The target is a carboxyltransferase domain-containing protein from Spirosomataceae.

Target sequence: MNYRIHPLSENAITLYFEQKISPEINDLVIASCLWIEENSFPGFIEVVPAYASLTVFYDLVELINQGYKSPFLFVKSKMQEIPFESLKTGNKPKNLIEIPVEYSGEDLQIVGRHSKLSEKEIIKLHTEPEYRVYMMGFLPGFAYMGGLNQKLATPRKKKPRLKVPAGSVGIAGAQTGIYPLESPGGWQLIGHTDKKLFDPSDRKLSLLSTGDYVKFKAV

Starting minibinder sequence: GEREEKIKEYKDKLMEAFKQIVEKFKKEGKDVKEFSPLERLEFVKVDLGDDLEALKALYERLKKRRKLP

Predicted structure:
Amino acid sequence: MNYRIHPLSENAITLYFEQKISPEINDLVIASCLWIEENSFPGFIEVVPAYASLTVFYDLVELINQGYKSPFLFVKSKMQEIPFESLKTGNKPKNLIEIPVEYSGEDLQIVGRHSKLSEKEIIKLHTEPEYRVYMMGFLPGFAYMGGLNQKLATPRKKKPRLKVPAGSVGIAGAQTGIYPLESPGGWQLIGHTDKKLFDPSDRKLSLLSTGDYVKFKAV
Amino acid sequence: GEREEKIKEYKDKLMEAFKQIVEKFKKEGKDVKEFSPLERLEFVKVDLGDDLEALKALYERLKKRRKLP
């Protein structure tokens, strides 16, 4: 298994797999994160998945106080214990979440002009895939998804909007996603959903999790 | 310069705001596994870049209680 480990900061270390967008690599990222959480160590704070990497955060002061001369080398050694070859990946049922979308976004015409596609063609191509959630970020409940049809790829706006409504569905480069909360943002807005991606009354808080799949349904 | 210092200031404020949101939900017994402050800040760099008005707008949004409990 080819990987590289580098410090991100004095309190964080990142493990990098091959840097490509791949369900198989991302499954390995997720399984590795779960293993570390189940097999944690002194000073462990959290582990965070990304597309093809994971980052371990640790309490530098705790490790120094426990007598570790190099907290980095200690944590690195723990990350090297991950049993990559025996991790269970791909055996769990796909968690598919359907999201209804009204395709009335302000930037549909921009995407159409860039892609040379009609509104109907954009909707067809956007709703066709099952999008994999590769990582969570930005705002609570914001999922970064892969699987956007290449024909729909459209650069983000040069100047972000200062207020993007919650539920806005967008495209930025080769990515698509949904703004879970009102926020500034630079994505091309193609639609809107009333689905709550972030619900503070829910113990889980977020509708989506890393490894989930999303299917958009035009309404 | 002064603009660059303001950009750094608001990115630091955003990091602290994200940390406070996570801590609040932890104290409420919520599952915060998917809410890393560091990943939030990295995405801000990707989506908003160094647009100071957007960084300020995001910070003001995160401060308002009715938008995030």

Every structure and binding outcome here is a computational prediction, not a measurement.

## Round 1: position 40

Does changing the binder's R to S at position 40, in helix 2, reduce binding to the target?

Prediction: No, it increases it greatly. R40 lies against the target's G137 and F138. Serine still touches F138 and adds a hydrogen bond to its backbone, while binder F35 gains contact with target M136. A small polar side chain seems to fit this target loop better than a long charged one. The variant becomes the incumbent, the best design so far and the base for further substitutions.

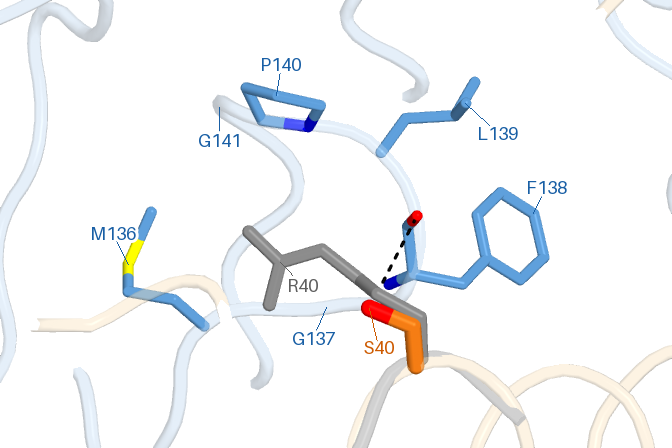
R to S at position 40 beside target residues M136 to G141, with the old side chain gray, the new one orange and the target's residues blue. Here and below, any dashes link polar atoms that lie close in one sampled model; some don't hold up in repeat predictions, and the text doesn't count them.

## Round 2: position 43

Is F to G at position 43, in helix 2, harmful or helpful?

Prediction: Very harmful, apparently. The binder's F43 rests on target M135, G137 and Y144, and with glycine there the binder cannot be placed reliably. Removing the ring probably empties a hydrophobic contact, and glycine may also loosen the helix. F43 stays.

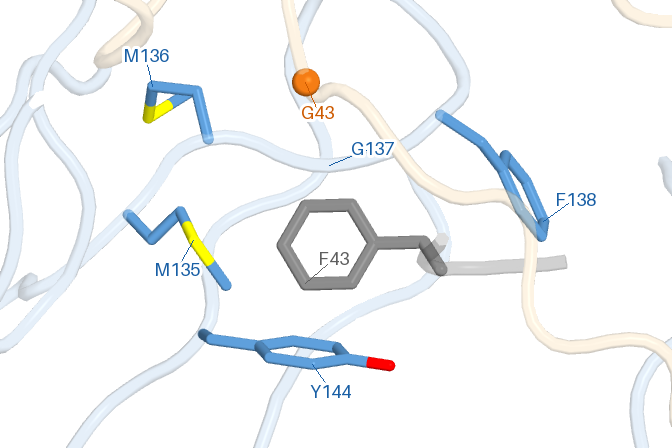
F to G at position 43, laid onto the incumbent's pose, near target M135, G137 and Y144.

## Round 3: position 47

What is the expected effect on binding of D to L at position 47, in helix 2?

Prediction: It is expected to diminish binding sharply. The binder's D47 hydrogen-bonds to target Y179, W187 and the backbone of G186. Leucine packs against target F142, Y179, G185 and W187 and bonds backbone to backbone with G186, but its side chain cannot form hydrogen bonds. The added packing seems a poor trade for that polar network, and the incumbent stands.

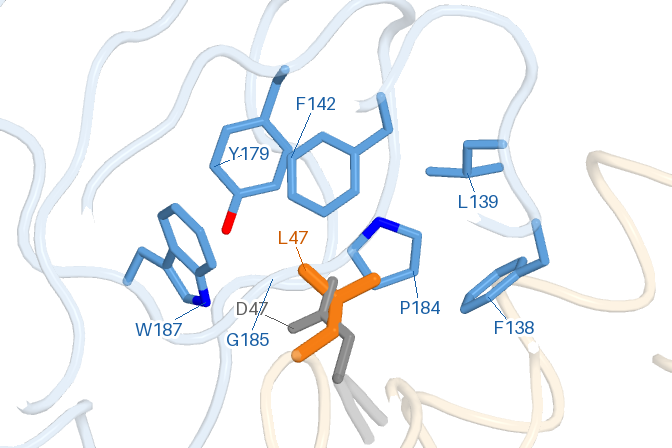
D to L at position 47 among target F142, Y179, G185 and W187.

## Round 4: position 53

Is the effect of E to D at position 53, in helix 3, enhancing, neutral or detrimental to affinity?

Prediction: Neutral. Both acids form a salt bridge with target K159. The shorter aspartate gives up contact with target L162, which suggests that this contact is worth little. The incumbent keeps E53.

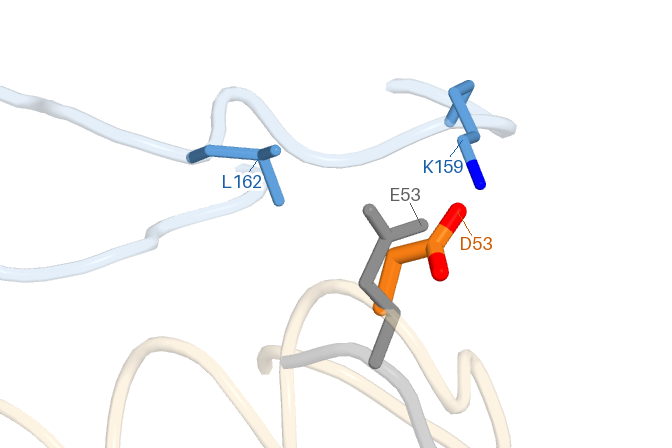
E to D at position 53 beside target K159 and L162.

## Round 5: positions 18, 34 and 51

Are F to Y at position 18, E to L at position 34 and D to Q at position 51 tolerated together without loss of affinity?

Prediction: No, much affinity is lost. In the incumbent, F18 in helix 1 touches target F138, loop residue E34 hydrogen-bonds to target T210, and loop residue D51 pairs with target K159. The variant adds a hydroxyl to a hydrophobic contact and removes two charges. It yields no dependable bound structure, so the blame cannot be divided. None of the three is kept.

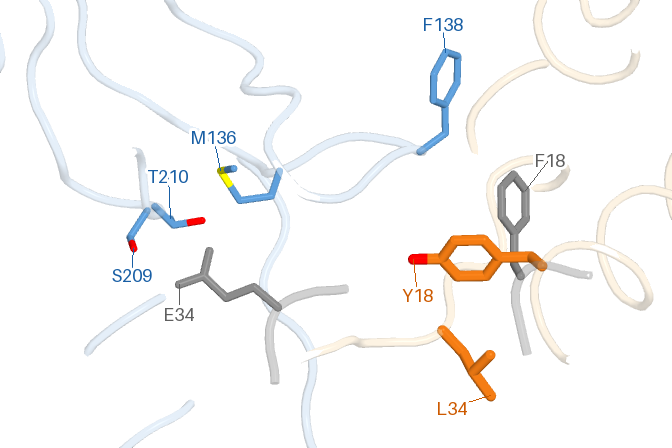
E to L at position 34 and F to Y at position 18, laid onto the incumbent's pose, with target M136, F138, S209 and T210.

## Round 6: positions 35 and 47

What happens to binding with F to W at position 35 and D to Q at position 47?

Prediction: It likely goes down. In the binder's loop, W35 still meets target P140 and L205 but exchanges M136 for F198. Binder Q47 keeps hydrogen bonds to target Y179 and G186, while those to W187 and R156 disappear. Losing the acid may matter, though the larger ring could also be responsible. The incumbent is unchanged.

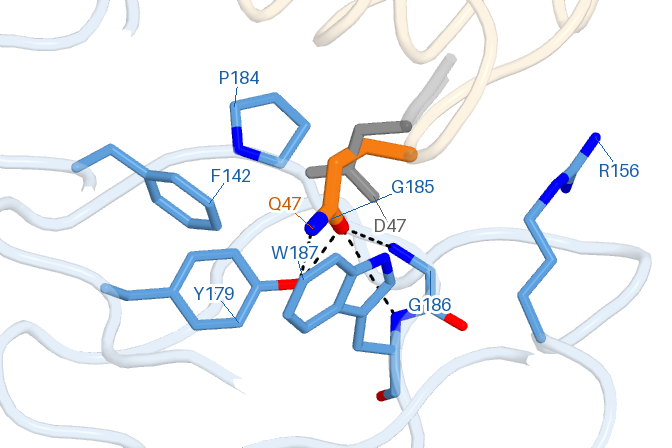
D to Q at position 47 near target R156, Y179, G186 and W187.

## Round 7: position 54

Does A to Q at position 54, in helix 3, reduce binding?

Prediction: Yes, it reduces it severely. Alanine sits against target P160, and glutamine reaches L162 and P184 as well. However, binder L48 loses its packing against target G185, as does binder D51 against target K159 and P160. The longer side chain probably crowds its neighbors away from the surface, so A54 remains.

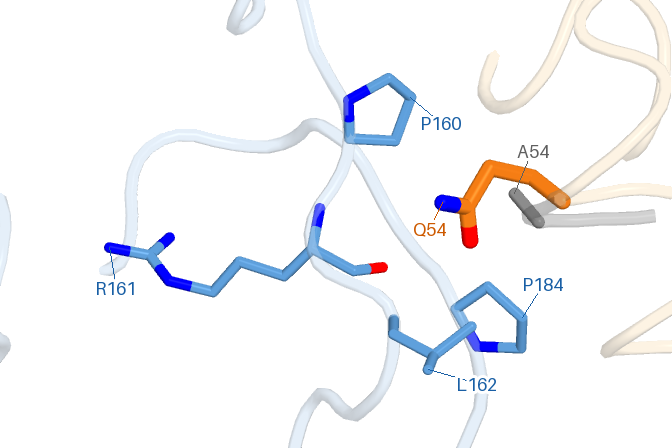
A to Q at position 54 beside target P160, L162 and P184.

## Round 8: positions 31, 40 and 65

Is it harmful or helpful to combine D to W at position 31, S to Y at position 40 and R to Y at position 65?

Prediction: Very harmful, apparently. In the binder's loop, W31 keeps a backbone bond to target R203 and adds contact with K204 and S209. Y65, in helix 3, still touches target L181 and gains a hydrogen bond to the E182 backbone. But binder Y40 lacks serine's bond to target F138, and binder F25, E34 and F35 each lose an interaction. Bulk at position 40 is a plausible cause, given round 1, though it is not isolated here. The incumbent stands.

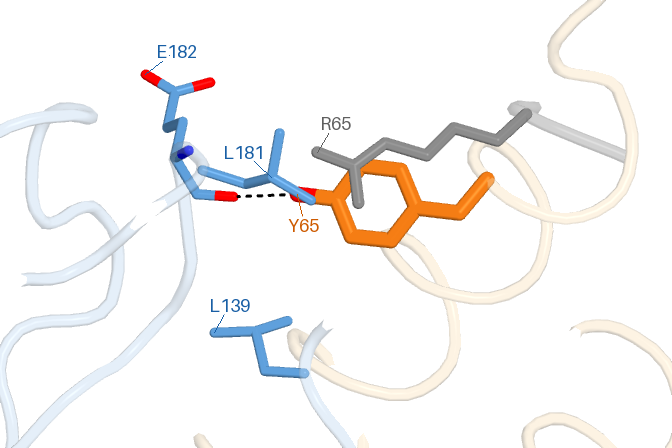
R to Y at position 65 near target L139, L181 and E182.

## Round 9: positions 32, 48 and 58

In brief, what should we expect from V to P at position 32, L to K at position 48 and L to M at position 58?

Prediction: Binding is expected to diminish greatly. The incumbent's loop residue V32 only grazes target L205. Its L48, in helix 2, lies on target P160, P184 and G185, and its L58, in helix 3, also meets P184. The variant has no trustworthy placement. A charged lysine probably suits those nonpolar prolines poorly, but the new proline could also distort the binder's loop. All three are dropped.

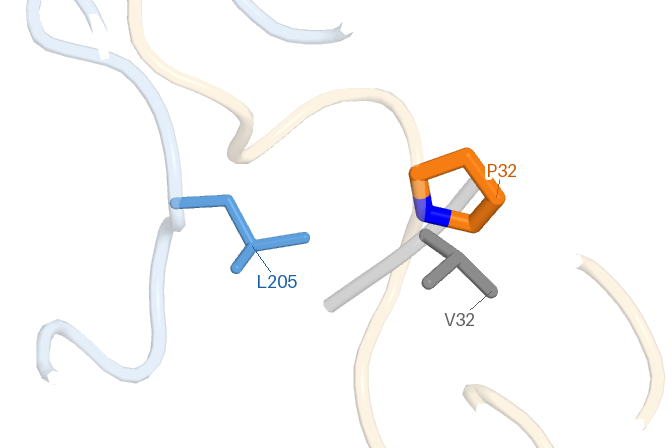
V to P at position 32, laid onto the incumbent's pose, beside target L205.

## Round 10: positions 34, 40 and 47

How would you classify E to A at position 34, S to R at position 40 and D to E at position 47 together: enhancing, neutral or detrimental?

Prediction: Strongly detrimental. The incumbent hydrogen-bonds through E34 to target T210, through S40 to target F138, and through D47 to target Y179 and W187. No convincing complex emerges for the variant. Restoring R40 reverses the favorable substitution of round 1 and may be enough to explain the loss, so the other two cannot be judged separately. Nothing carries forward.

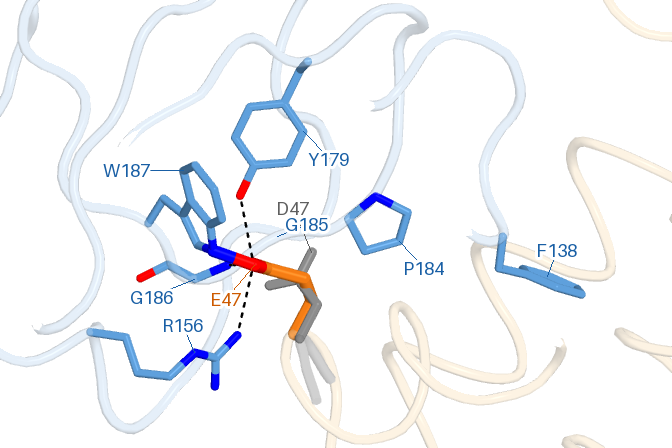
D to E at position 47 with target F138, R156, Y179 and W187.

## Round 11: positions 43 and 47

Are F to L at position 43 and D to E at position 47 tolerated without loss of affinity?

Prediction: Yes, and affinity even improves. Binder L43 retains the contacts with target M135, G137 and Y144 and adds F138. Binder E47 gives up aspartate's bonds to target Y179 and G186, but forms a salt bridge with R156 and hydrogen bonds with Y144 and W187. Binder L48 also gains target F138, although binder F18 and F35 lose some packing.

The longer acid may reach new partners while the smaller leucine leaves it room, but neither substitution can be credited alone. Both enter the new incumbent.

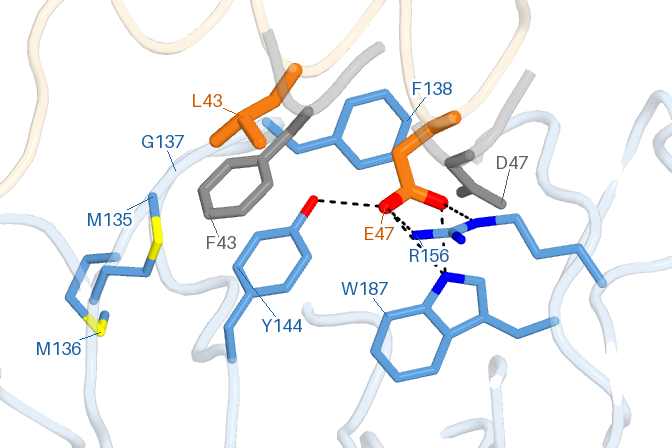
D to E at position 47 and F to L at position 43 among target M135, F138, Y144, R156 and W187.

## Round 12: position 43

What happens to binding with L to V at position 43?

Prediction: It likely goes down a long way. Valine touches only target F138, losing leucine's contacts with M135, G137 and Y144, and binder E47 no longer packs against target W187. Taken with the glycine result, this suggests that the position needs reach as well as hydrophobicity. L43 stays.

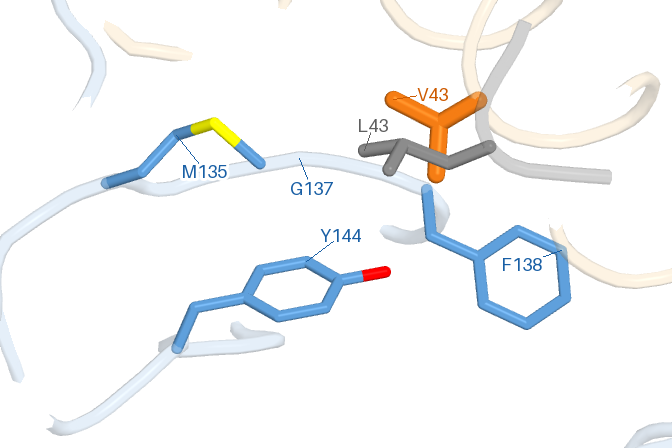
L to V at position 43 near target M135, G137, F138 and Y144.

## Round 13: position 48

Does L to F at position 48 reduce binding?

Prediction: Yes, it reduces it. Phenylalanine keeps leucine's contacts with target F138, P160 and P184 and adds G185. Next door, however, binder E47 loses its packing against target Y144 and W187. The ring seems to fit at its neighbor's expense, and the incumbent keeps L48.

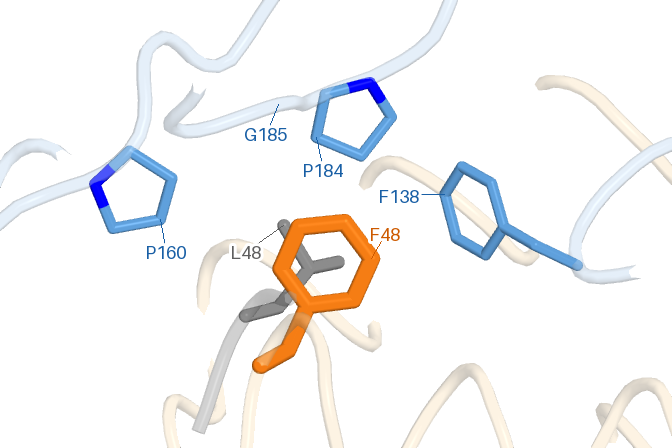
L to F at position 48 beside target F138, P160, P184 and G185.

## Round 14: positions 34, 38 and 39

Taken together, are E to L at position 34, L to R at position 38 and E to M at position 39 harmful or helpful?

Prediction: Helpful, apparently. Early in helix 2, binder R38 preserves the contact with target F57 and adds a salt bridge to target E46. Binder M39 puts a nonpolar side chain against target V48, where an acid sat before. Binder L34 still touches target S209 but loses M136 and the hydrogen bonds to T210. The new charge pair and better hydrophobic match may outweigh those losses, though their shares are unknown. All three pass into the new incumbent.

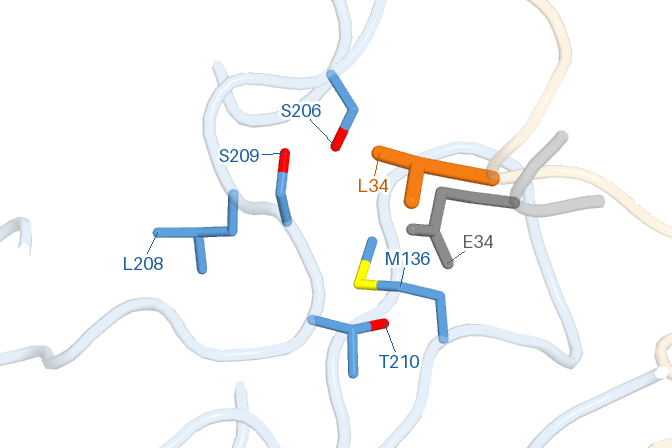
E to L at position 34 near target M136, S209 and T210.

## Round 15: position 53

What effect on binding do you expect from E to G at position 53?

Prediction: Essentially none is expected. In this incumbent, E53 only brushes target K159 and L162, and glycine retains a glancing contact with L162. As in round 4, the side chain appears to contribute little. E53 is retained.

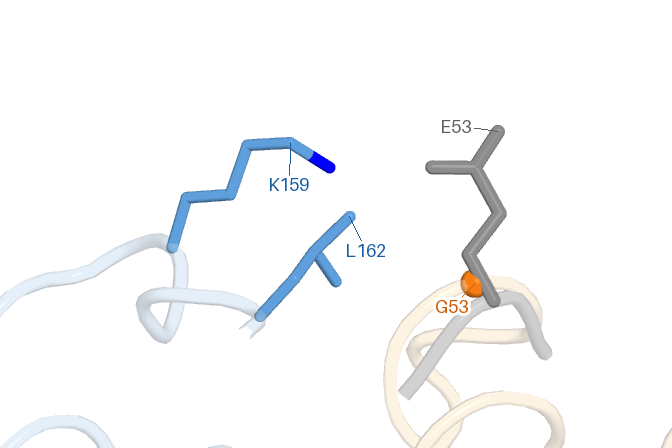
E to G at position 53 beside target K159 and L162.

## Round 16: positions 39, 40 and 58

Is the combination of M to L at position 39, S to I at position 40 and L to Y at position 58 enhancing, neutral or detrimental?

Prediction: Strongly detrimental. Binder L39 still meets target V48, and binder Y58 adds target L139 to its contact with P184. But I40 hardly reaches target F138, against which serine rests. Binder L43, D51 and A54 also lose packing with target M135, P160 and P184, respectively. Extra bulk at position 40 or 58 may shift the binder, though neither is tested alone. The incumbent stands.

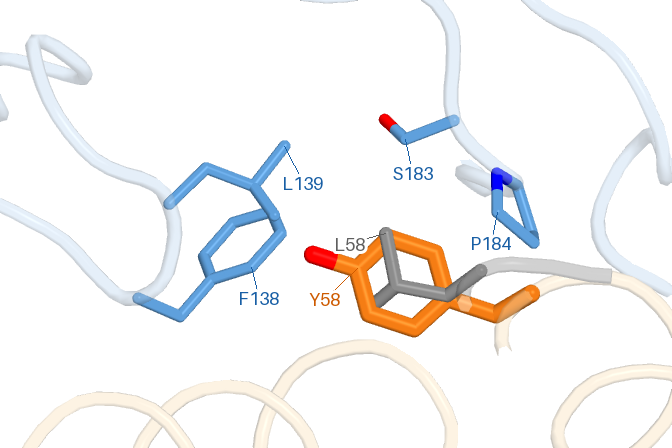
L to Y at position 58 near target F138, L139, S183 and P184.

## What this target wants

The best design overall is the incumbent from round 14, predicted to bind far better than the start. It carries L34, R38, M39, S40, L43 and E47.

Final sequence: GEREEKIKEYKDKLMEAFKQIVEKFKKEGKDVKLFSPRMSLELVKVELGDDLEALKALYERLKKRRKLP

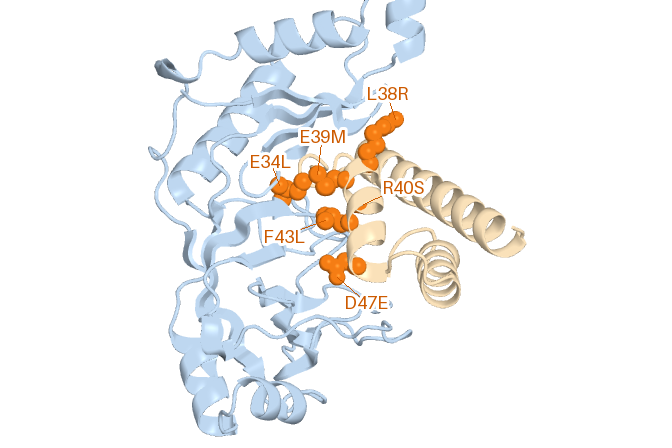
The whole final complex, with the target pale blue, the binder pale orange and the side chains that differ from the start as orange spheres.

The predictions favor a binder whose helix 2 fits closely around target F138. They prefer a small serine at position 40 and, at position 43, a hydrophobic side chain long enough to reach target M135 and Y144. At position 47 they favor an acid, with glutamate doing best in the company of L43, where it engages target R156, Y144 and W187. Binder L48 and A54 suit the surface around target P160 and P184.

Toward the edge, the predictions favor binder L34, R38 and M39 as a group, placing a positive charge by target E46 and a nonpolar side chain on target V48. Binder position 53 tolerates both replacements tried.

The predictions argue against shortening position 43 to valine or glycine, removing the acid at 47, or adding bulk at 40, 48 or 54. In these models, a larger side chain that gains contacts of its own often costs its neighbors theirs.